Nanobody variants against the Holliday junction protein RuvA

The target is Holliday junction branch migration complex subunit RuvA from Legionellales: MIGWLHGQIIDKHQPGKLVLDVNGVGYDVETSLNTFFQIENGNQPVGLHIHTIVREDALLLYGFLDKEERSLFRSLIKVNGVGPKLAMTVLSSISPKEFIQCIHQENAALLTKLPGIGKKTAERLVVEMRDSIKQFDGSVSDTFQKQAGSTHSQQEAISALEALGYKPQEAWKVMNKIDNGNKSCEQLIREALQILSSR

The starting binder is a 118-residue nanobody: QLQLVESGGGLVQAGGSLRLSCTASGSTFFMGWFRQGPGKEREFVASIIVFDGETYYADSVKGRFTISRDNAKNTLYLQMNSLKSEDTAVYYCAAYPPKSFSGSDLHWGKGTRVTVSS

The predicted pose of the binder on its target:
């Protein structure tokens, strides 16, 4: 299974679809529109977290700027009636943060305003994704509530920095400055280490 | 069939301003502006997500261009300030209708020409 690709973009003619050249191998990768247009802003080599789907006649790669967006995609496609195409439409139509809030608030009516989401699917999303979120977040809820605004990628990155010997307060301070909600755990660690090691 | 009609292009002096408009004939969930300069590939300028109004900009236009949308009129705007000769291009409106996401389903306007002279 391919979990990460880093390389140069050689084709972006279709929004949400790109070809990533990794040392001479071109990978067809699908992304959300938000991810697709953010990548174009940099014109730099890009690293993407990948979700791989293997079919009899296809190897499908879905790309994400951070692990939290990939985890949200993985949770979406587990819902009956939600495939990868609809999941990418959702991620292209609403920010991950606002979508998660809709699930927490059980606001199925608002979810029906997303393209491709009818009343039945919206109600299913609210019910089934609450259970998925609980499975994902069961051991750390009290700590995260006191540290409002942290993301899953931020939490993983802070844990990694603490394992490397940095103090928790320094790790949180740096993360709050560099995290925009769309960076991977690895990107956050890399940027944080540049700041922390240059002090 | 979704139709997109751009307007507001023209000739403007460097440092000047121009406002582009794009009216959509139907519902959309994503709208954006792209441009194609002489001898260049079409490039992203700015976009807006219809649901929550979140905006994105190419680095080359950040701080100078502002995208906005009038929900009642289903009209997309691009306010272009501090124009440079590099901004000379045909500007295209693009949008997705509410259906299954696909790159091939993006709808394009005919474009409006912007020329920035010194």
């Amino acid at each position: 299974m391919i979990g990460w690709l880093h390389g140069q973009i050689i084709d972006k003619h279709q929004p949400g679809k790109l070809v990533l050249d990794v040392n001479g191998v071109g990978y067809d990768v699908e992304t959300s529109l938000n991810t697709f247009f953010q990548i174009e802003n940099g014109n730099q080599p890009v690293g993407l977290h990948i979700h791989t789907i293997v079919r009899e006649d296809a190897l499908l790669l879905y790309g994400f700027l951070d692990k939290e967006e990939r985890s949200l995609f993985r949770s979406l496609i587990k819902v009956n009636g939600v495939g990868p195409k609809l999941a990418m439409t959702v991620l292209s139509s609403i920010s991950p943060k606002e979508f998660i809030q809709c699930i927490h608030q059980e606001n199925a009516a608002l979810l029906t305003k997303l393209p491709g989401i009818g009343k039945k699917t919206a109600e299913r999303l609210v019910v089934e994704m609450r259970d998925s979120i609980k499975q994902f977040d069961g051991s750390v809820s009290d700590t995260f509530q006191k540290q409002a605004g942290s993301t899953h990628s931020q939490q993983e990155a802070i844990s990694a920095l603490e394992a490397l010997g940095y103090k928790p307060q320094e790790a949180w301070k740096v993360m709050n400055k560099i995290d925009n909600g769309n960076k991977s755990c690895e990107q956050l660690i890399r940027e944080a280490l540049q700041i922390l090691s240059s002090r | 069939q979704l139709q997109l009609v751009e307007s507001g292009g023209g000739l403007v002096q460097a440092g000047g301003s121009l406002r582009l408009s794009c009216t959509a004939s139907g519902s959309t969930f994503f709208m954006g502006w792209f441009r194609q300069g002489p001898g260049k590939e079409r490039e992203f300028v700015a976009s807006i997500i219809v649901f929550d109004g979140e905006t994105y900009y190419a680095d080359s236009v950040k701080g100078r261009f502002t995208i906005s949308r009038d929900n009642a009129k289903n009209t997309l705007y691009l306010q272009m300030n501090s124009l440079k000769s590099e901004d000379t291009a045909v500007y295209y409106c693009a949008a997705y209708p509410p259906k299954s996401f696909s790159g091939s389903d993006l709808h394009w306007g005919k474009g409006t020409r912007v020329t920035v002279s010194s």

The site is largely helical and includes target Leu33, Asn34, Phe37 and the region from Lys85 to Glu98, with loops contributing Pro15 and Pro115. Numbering is sequential along each chain and follows no antibody scheme. All structures and outcomes here are computed predictions, and none has been measured in an experiment. Every swap is made in the binder, on the best variant so far, called the working design, and is judged against it.

What does p.Phe51Asn do to the starting binder?

Result: It is predicted to diminish binding sharply and is dropped. Phe51 lies against target Ile94, Leu110, Lys113 and Leu114, whereas the Asn51 design has no reliable placement on RuvA. A small polar amide probably cannot replace an aromatic ring on this mostly hydrophobic patch.

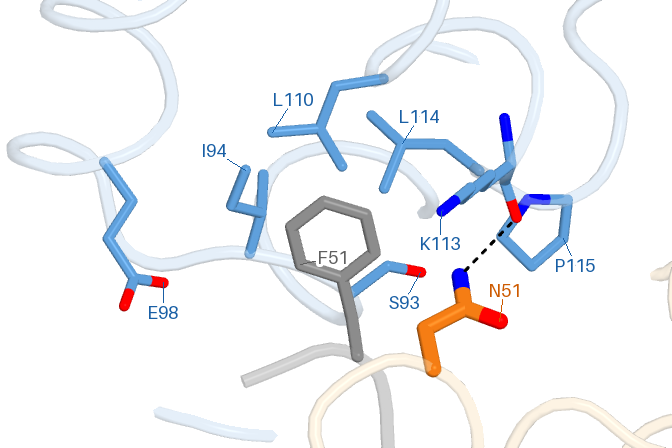
The p.Phe51Asn swap near target Ile94, Leu110 and Leu114, with the old side chain gray, the new one orange and target residues blue. Throughout, dashed lines are the polar contacts of just the one model drawn; the text goes by what most predictions agree on, which may be fewer bonds.

How does p.Ser104Tyr fare?

Result: It ranks about the same and is not kept. Ser104 grazes target Gln14, while tyrosine rests on Lys17. The binder shifts and its Asp52 gains a hydrogen bond to target Ser95, yet the added contacts bring no net benefit.

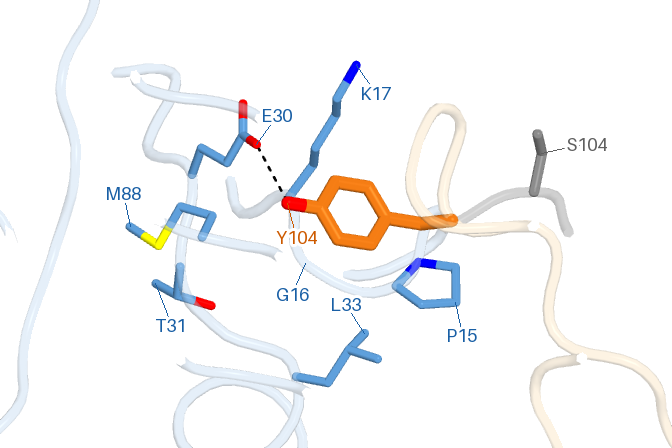
The p.Ser104Tyr swap near target Pro15 and Lys17.

What comes of p.Phe30Val + p.Ser102Tyr?

Result: Predicted binding is essentially unchanged, so the starting binder stays. Valine keeps the ring's contacts with target Leu33 and Phe37, and Tyr102 lies against target Lys85 and Met88, where serine only brushed Lys85. Position 30 may tolerate a smaller hydrophobic residue, though the swaps could offset each other.

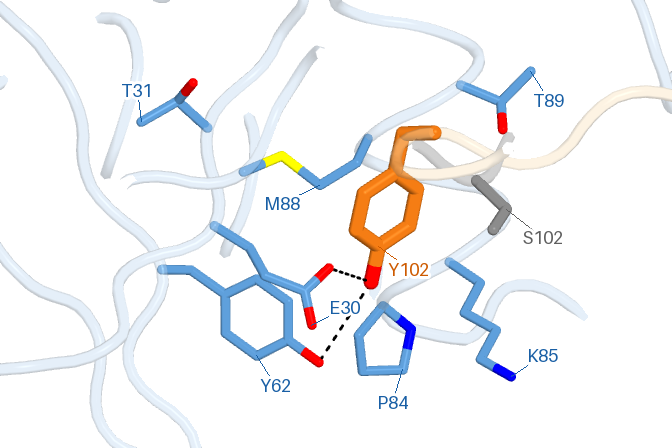
The p.Ser102Tyr swap near target Lys85 and Met88.

Where does p.Phe29Tyr + p.Ser102Gly rank?

Result: It is roughly level with the working design and is set aside. Position 29 keeps target Pro115 but trades Ser93 for Thr89. Gly102, like the serine before it, hardly reaches the target.

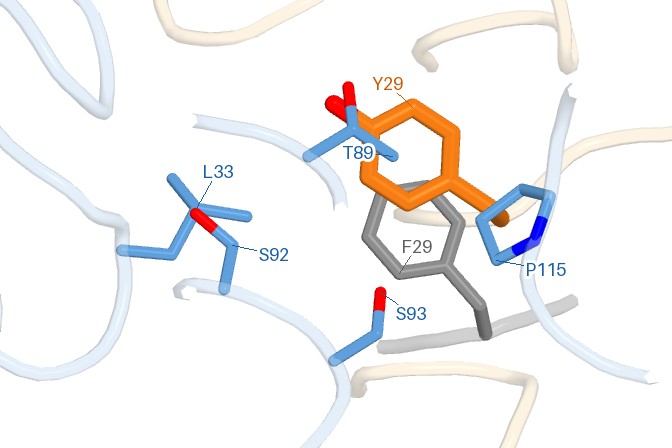
The p.Phe29Tyr swap near target Thr89, Ser93 and Pro115.

What is the effect of p.Ser102Val?

Result: It is predicted to boost binding and gives the new working design. Where serine skimmed target Lys85, valine settles against Leu33 and Thr89, and its backbone hydrogen-bonds to Thr89. In the shifted pose, binder Phe29 also meets Thr89 and binder Phe101 meets Lys85. A compact hydrophobic side chain seems to seat this loop.

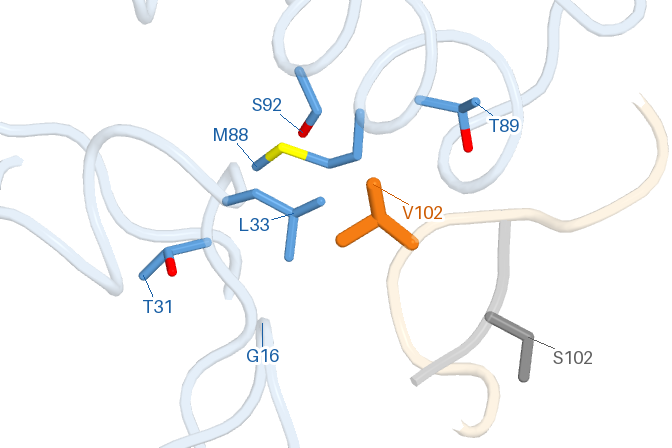
The p.Ser102Val swap near target Leu33 and Thr89.

Does p.Leu106Val alter predicted binding?

Result: There is little difference, and leucine stays. Both side chains contact target Pro15, so either aliphatic residue appears adequate, although the pose moves.

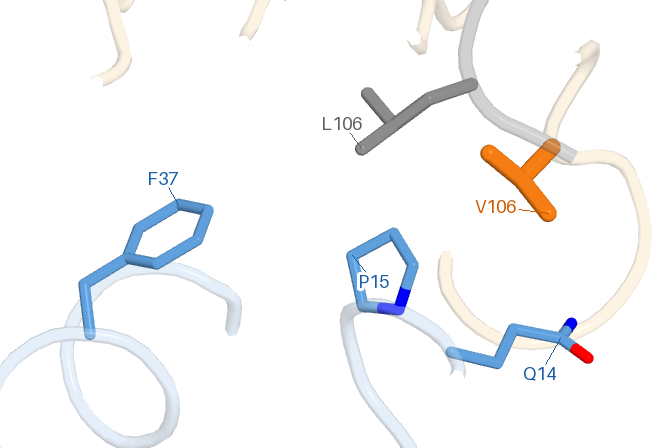
The p.Leu106Val swap near target Gln14, Pro15 and Phe37.

How does p.Val102Phe compare?

Result: It ranks lower, so valine is retained. The ring only brushes target Lys85, giving up the packing on Leu33 and Thr89 and the backbone hydrogen bond. Binder Phe29 and Phe101 lose the contacts they gained with valine. Phenylalanine is probably too bulky to sit where valine does.

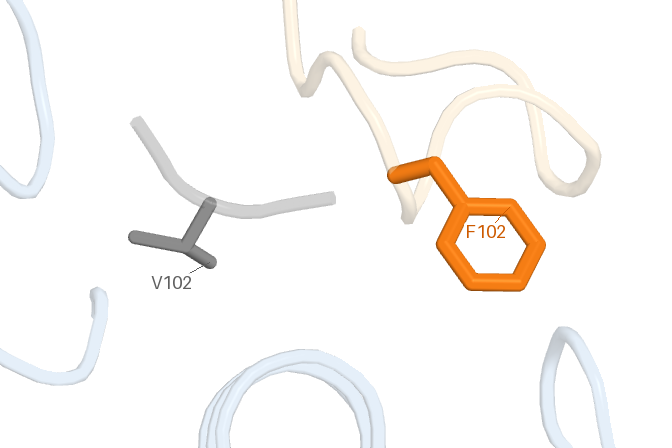
The p.Val102Phe swap, with the old binder overlaid on the new pose.

What happens with p.Ile49Tyr + p.Val102Leu?

Result: The design ranks far lower and is discarded. Ile49 had touched target Ser93 and Ile94, and Val102 had touched Leu33 and Thr89, but now no dependable complex is predicted. Both replacements are larger, so crowding is plausible, though neither can be blamed alone.

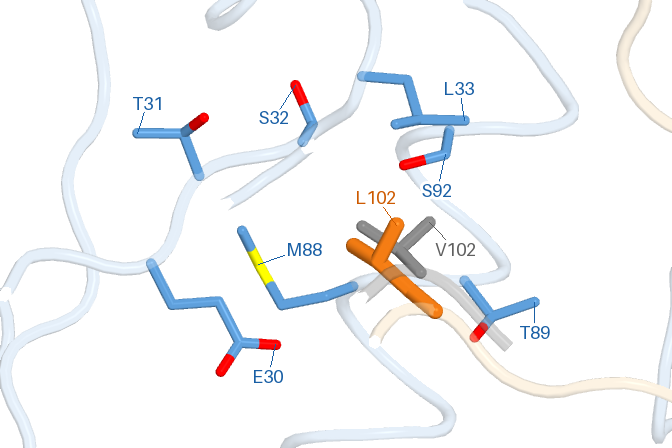
The p.Val102Leu swap near target Leu33, Met88 and Thr89.

What does p.Phe30Tyr + p.Ser104Leu do?

Result: The pair is predicted to diminish binding and is not kept. Tyr30 still meets target Leu33 and Phe37, while position 104 exchanges a glancing contact with target Gln14 for one with Pro15. Binder Phe29 and Phe101 lose Thr89 and Lys85 respectively, which may explain the decline without showing which swap causes it.

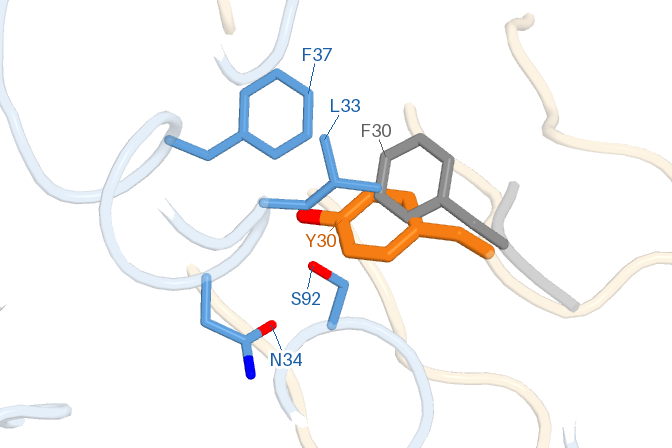
The p.Phe30Tyr swap near target Leu33 and Phe37.

Where does p.Val102Gly place the binder?

Result: It ranks lower, and Val102 stays. Glycine makes no lasting contact with target Leu33, Thr89 or anything else on RuvA. The pose shifts, and binder Gly103 loses its backbone hydrogen bond to target Gln14. Removing the side chain probably both empties the space and loosens the loop.

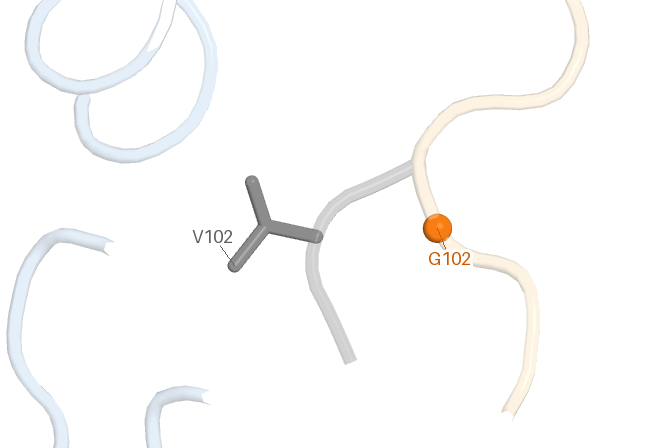
The p.Val102Gly swap, with the old binder overlaid on the new pose.

How does p.Phe29Met + p.Leu106Tyr perform?

Result: It is predicted to diminish binding, and both swaps are dropped. Met29 retains target Ser93 but loses Thr89 and Pro115, while Tyr106 touches target Pro15 as leucine did. As the binder moves, its Val102 also parts from Thr89. A flexible chain may cover this surface less well than a ring, but the swaps are not separated.

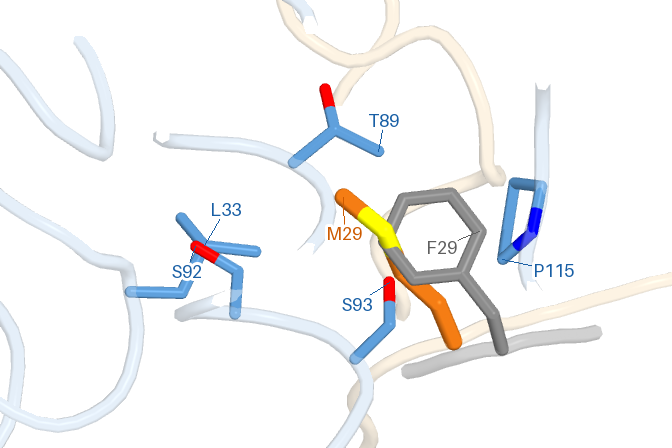
The p.Phe29Met swap near target Thr89, Ser93 and Pro115.

What follows from p.Tyr56Val?

Result: The design ranks far higher and becomes the working design. Valine keeps tyrosine's contacts with target Asn34 and Gln38 and adds Phe37. Target Gln14 now hydrogen-bonds to binder Asp105 in place of Gly103. The short, branched side chain probably fits more snugly against this helix than the large ring did.

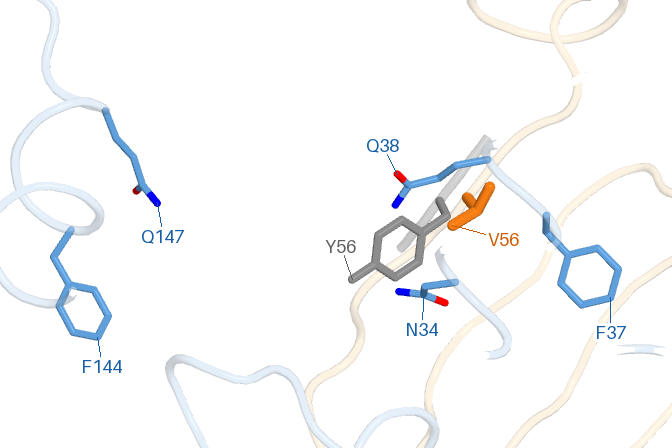
The p.Tyr56Val swap near target Asn34, Phe37 and Gln38.

What is the effect of p.Asp52Asn?

Result: It is predicted to diminish binding, so aspartate remains. Asp52 hydrogen-bonds to both the backbone and the side chain of target Ser95, whereas asparagine bonds to target Glu98 instead. The carboxylate seems the better acceptor for Ser95, even with an acidic neighbor close by.

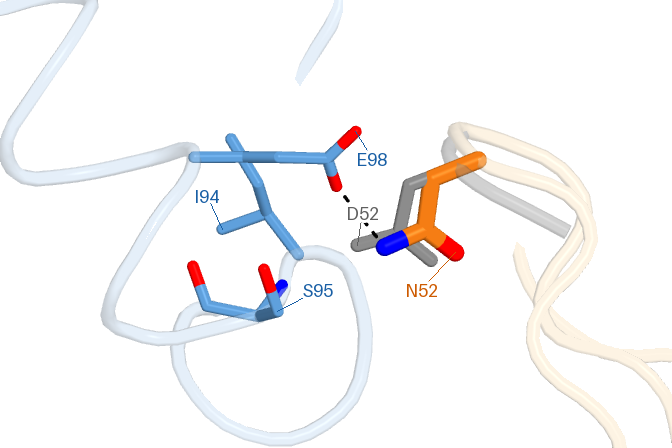
The p.Asp52Asn swap near target Ile94, Ser95 and Glu98.

How does p.Phe29Tyr + p.Ile49Leu fare?

Result: It ranks higher, and both swaps enter the working design. Tyr29 keeps target Thr89, Ser93 and Pro115 and adds Ser92. Leu49 keeps target Asn34 and Ser93 and adds Ser92 and Ile94, which suggests fuller coverage of this patch. Neither swap earns sole credit, and Tyr29 was earlier part of a neutral pair.

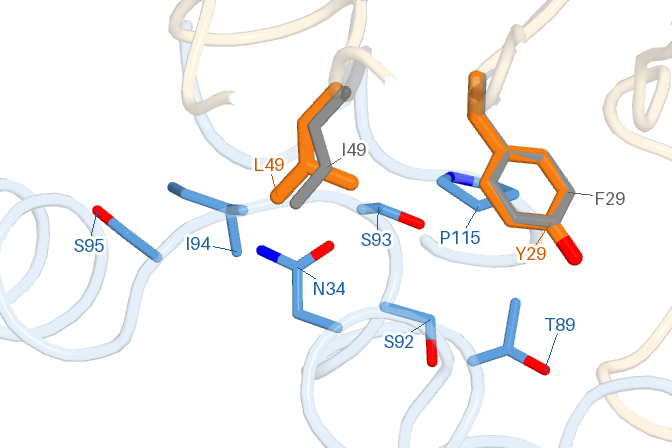
The p.Phe29Tyr + p.Ile49Leu swaps near target Ser92, Ser93 and Ile94.

What comes of p.Phe30Asn + p.Ser100Gly?

Result: The pair is predicted to diminish binding greatly and is rejected. Phe30 had covered target Leu33 and Phe37 and Ser100 had scarcely reached target Thr89, but the new design finds no convincing pose. Placing a polar amide on hydrophobic residues is a likely cause, although added flexibility from glycine may contribute.

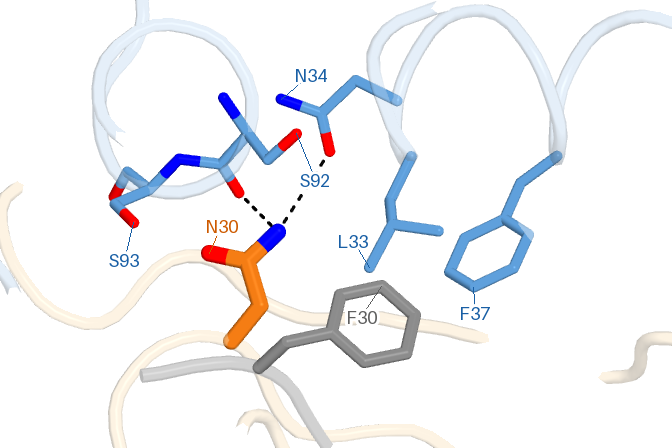
The p.Phe30Asn swap near target Leu33 and Phe37.

Where does p.Ser47Arg rank?

Result: It ranks far lower, and serine stays. Arginine forms a hydrogen bond to target Asn34, which serine only grazed. However, binder Leu49 loses target Asn34 and Ser92, and binder Asp52 loses Ile94. The long, charged side chain appears to disturb packing worth more than its new bond.

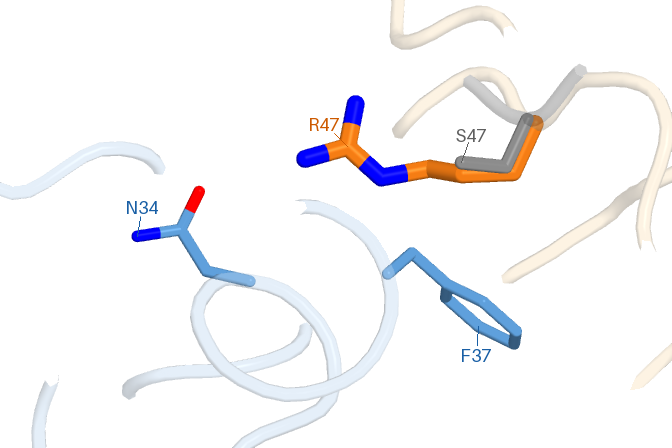
The p.Ser47Arg swap near target Asn34 and Phe37.

What does p.Ser100Phe + p.Gly103Asp do?

Result: It is predicted to diminish binding steeply and is not carried forward. Asp103 forms a salt bridge with target Lys85, replacing glycine's backbone-to-backbone hydrogen bond with Pro15. Phe100 merely skims target Leu33, Thr89 and Pro115, while binder Leu49 loses Ser92 and binder Asp105 loses its bond to Gln14. Either swap may distort the loop.

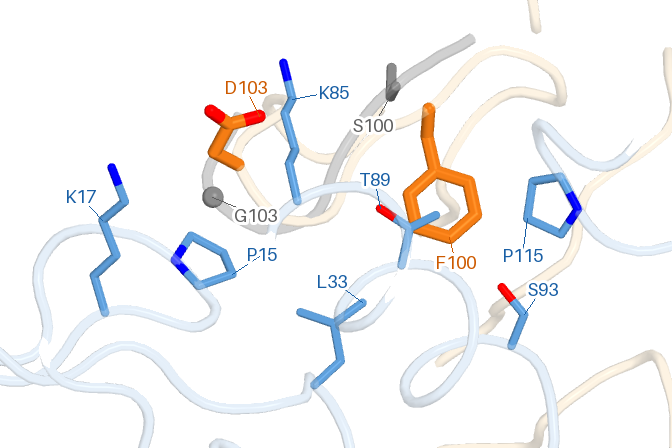
The p.Ser100Phe + p.Gly103Asp swaps near target Pro15, Lys85 and Thr89.

The best design overall carries p.Phe29Tyr + p.Ile49Leu + p.Tyr56Val + p.Ser102Val. It ranks far higher than the start, and its interface is predicted with confidence.

Its sequence is: QLQLVESGGGLVQAGGSLRLSCTASGSTYFMGWFRQGPGKEREFVASILVFDGETVYADSVKGRFTISRDNAKNTLYLQMNSLKSEDTAVYYCAAYPPKSFVGSDLHWGKGTRVTVSS

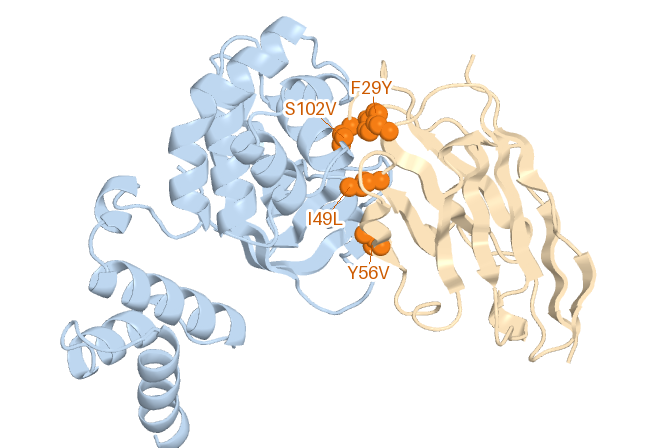
The whole final complex, with the target pale blue, the binder pale orange and side chains that differ from the start as orange spheres.

Against this target, the predictions favor hydrophobic side chains sized to each patch. Aromatic Phe51 covers target Ile94, Leu110 and Leu114, and a nonpolar residue at binder position 30 covers Leu33 and Phe37, with binder Phe34 and Phe44 also meeting Phe37. Compact valines are favored at position 56, against target Asn34, Phe37 and Gln38, and at position 102, against Leu33 and Thr89. Binder Tyr29 and Leu49 are favored as a pair around target Ser92 and Ser93. Polar support comes from Asp52 bonding to target Ser95 and from the Gly103 backbone bonding to target Pro15. Position 104 tolerates serine or tyrosine, and position 106 leucine or valine.

The predictions disfavor asparagine at binder positions 51 and 52, phenylalanine or glycine in place of Val102, and arginine at 47. Paired swaps suggest caution, with less certainty, about a polar residue at 30, methionine at 29 and extra bulk at 49, 100 or 103. They favor preserving close packing and existing backbone bonds over gaining a hydrogen bond or salt bridge at their expense.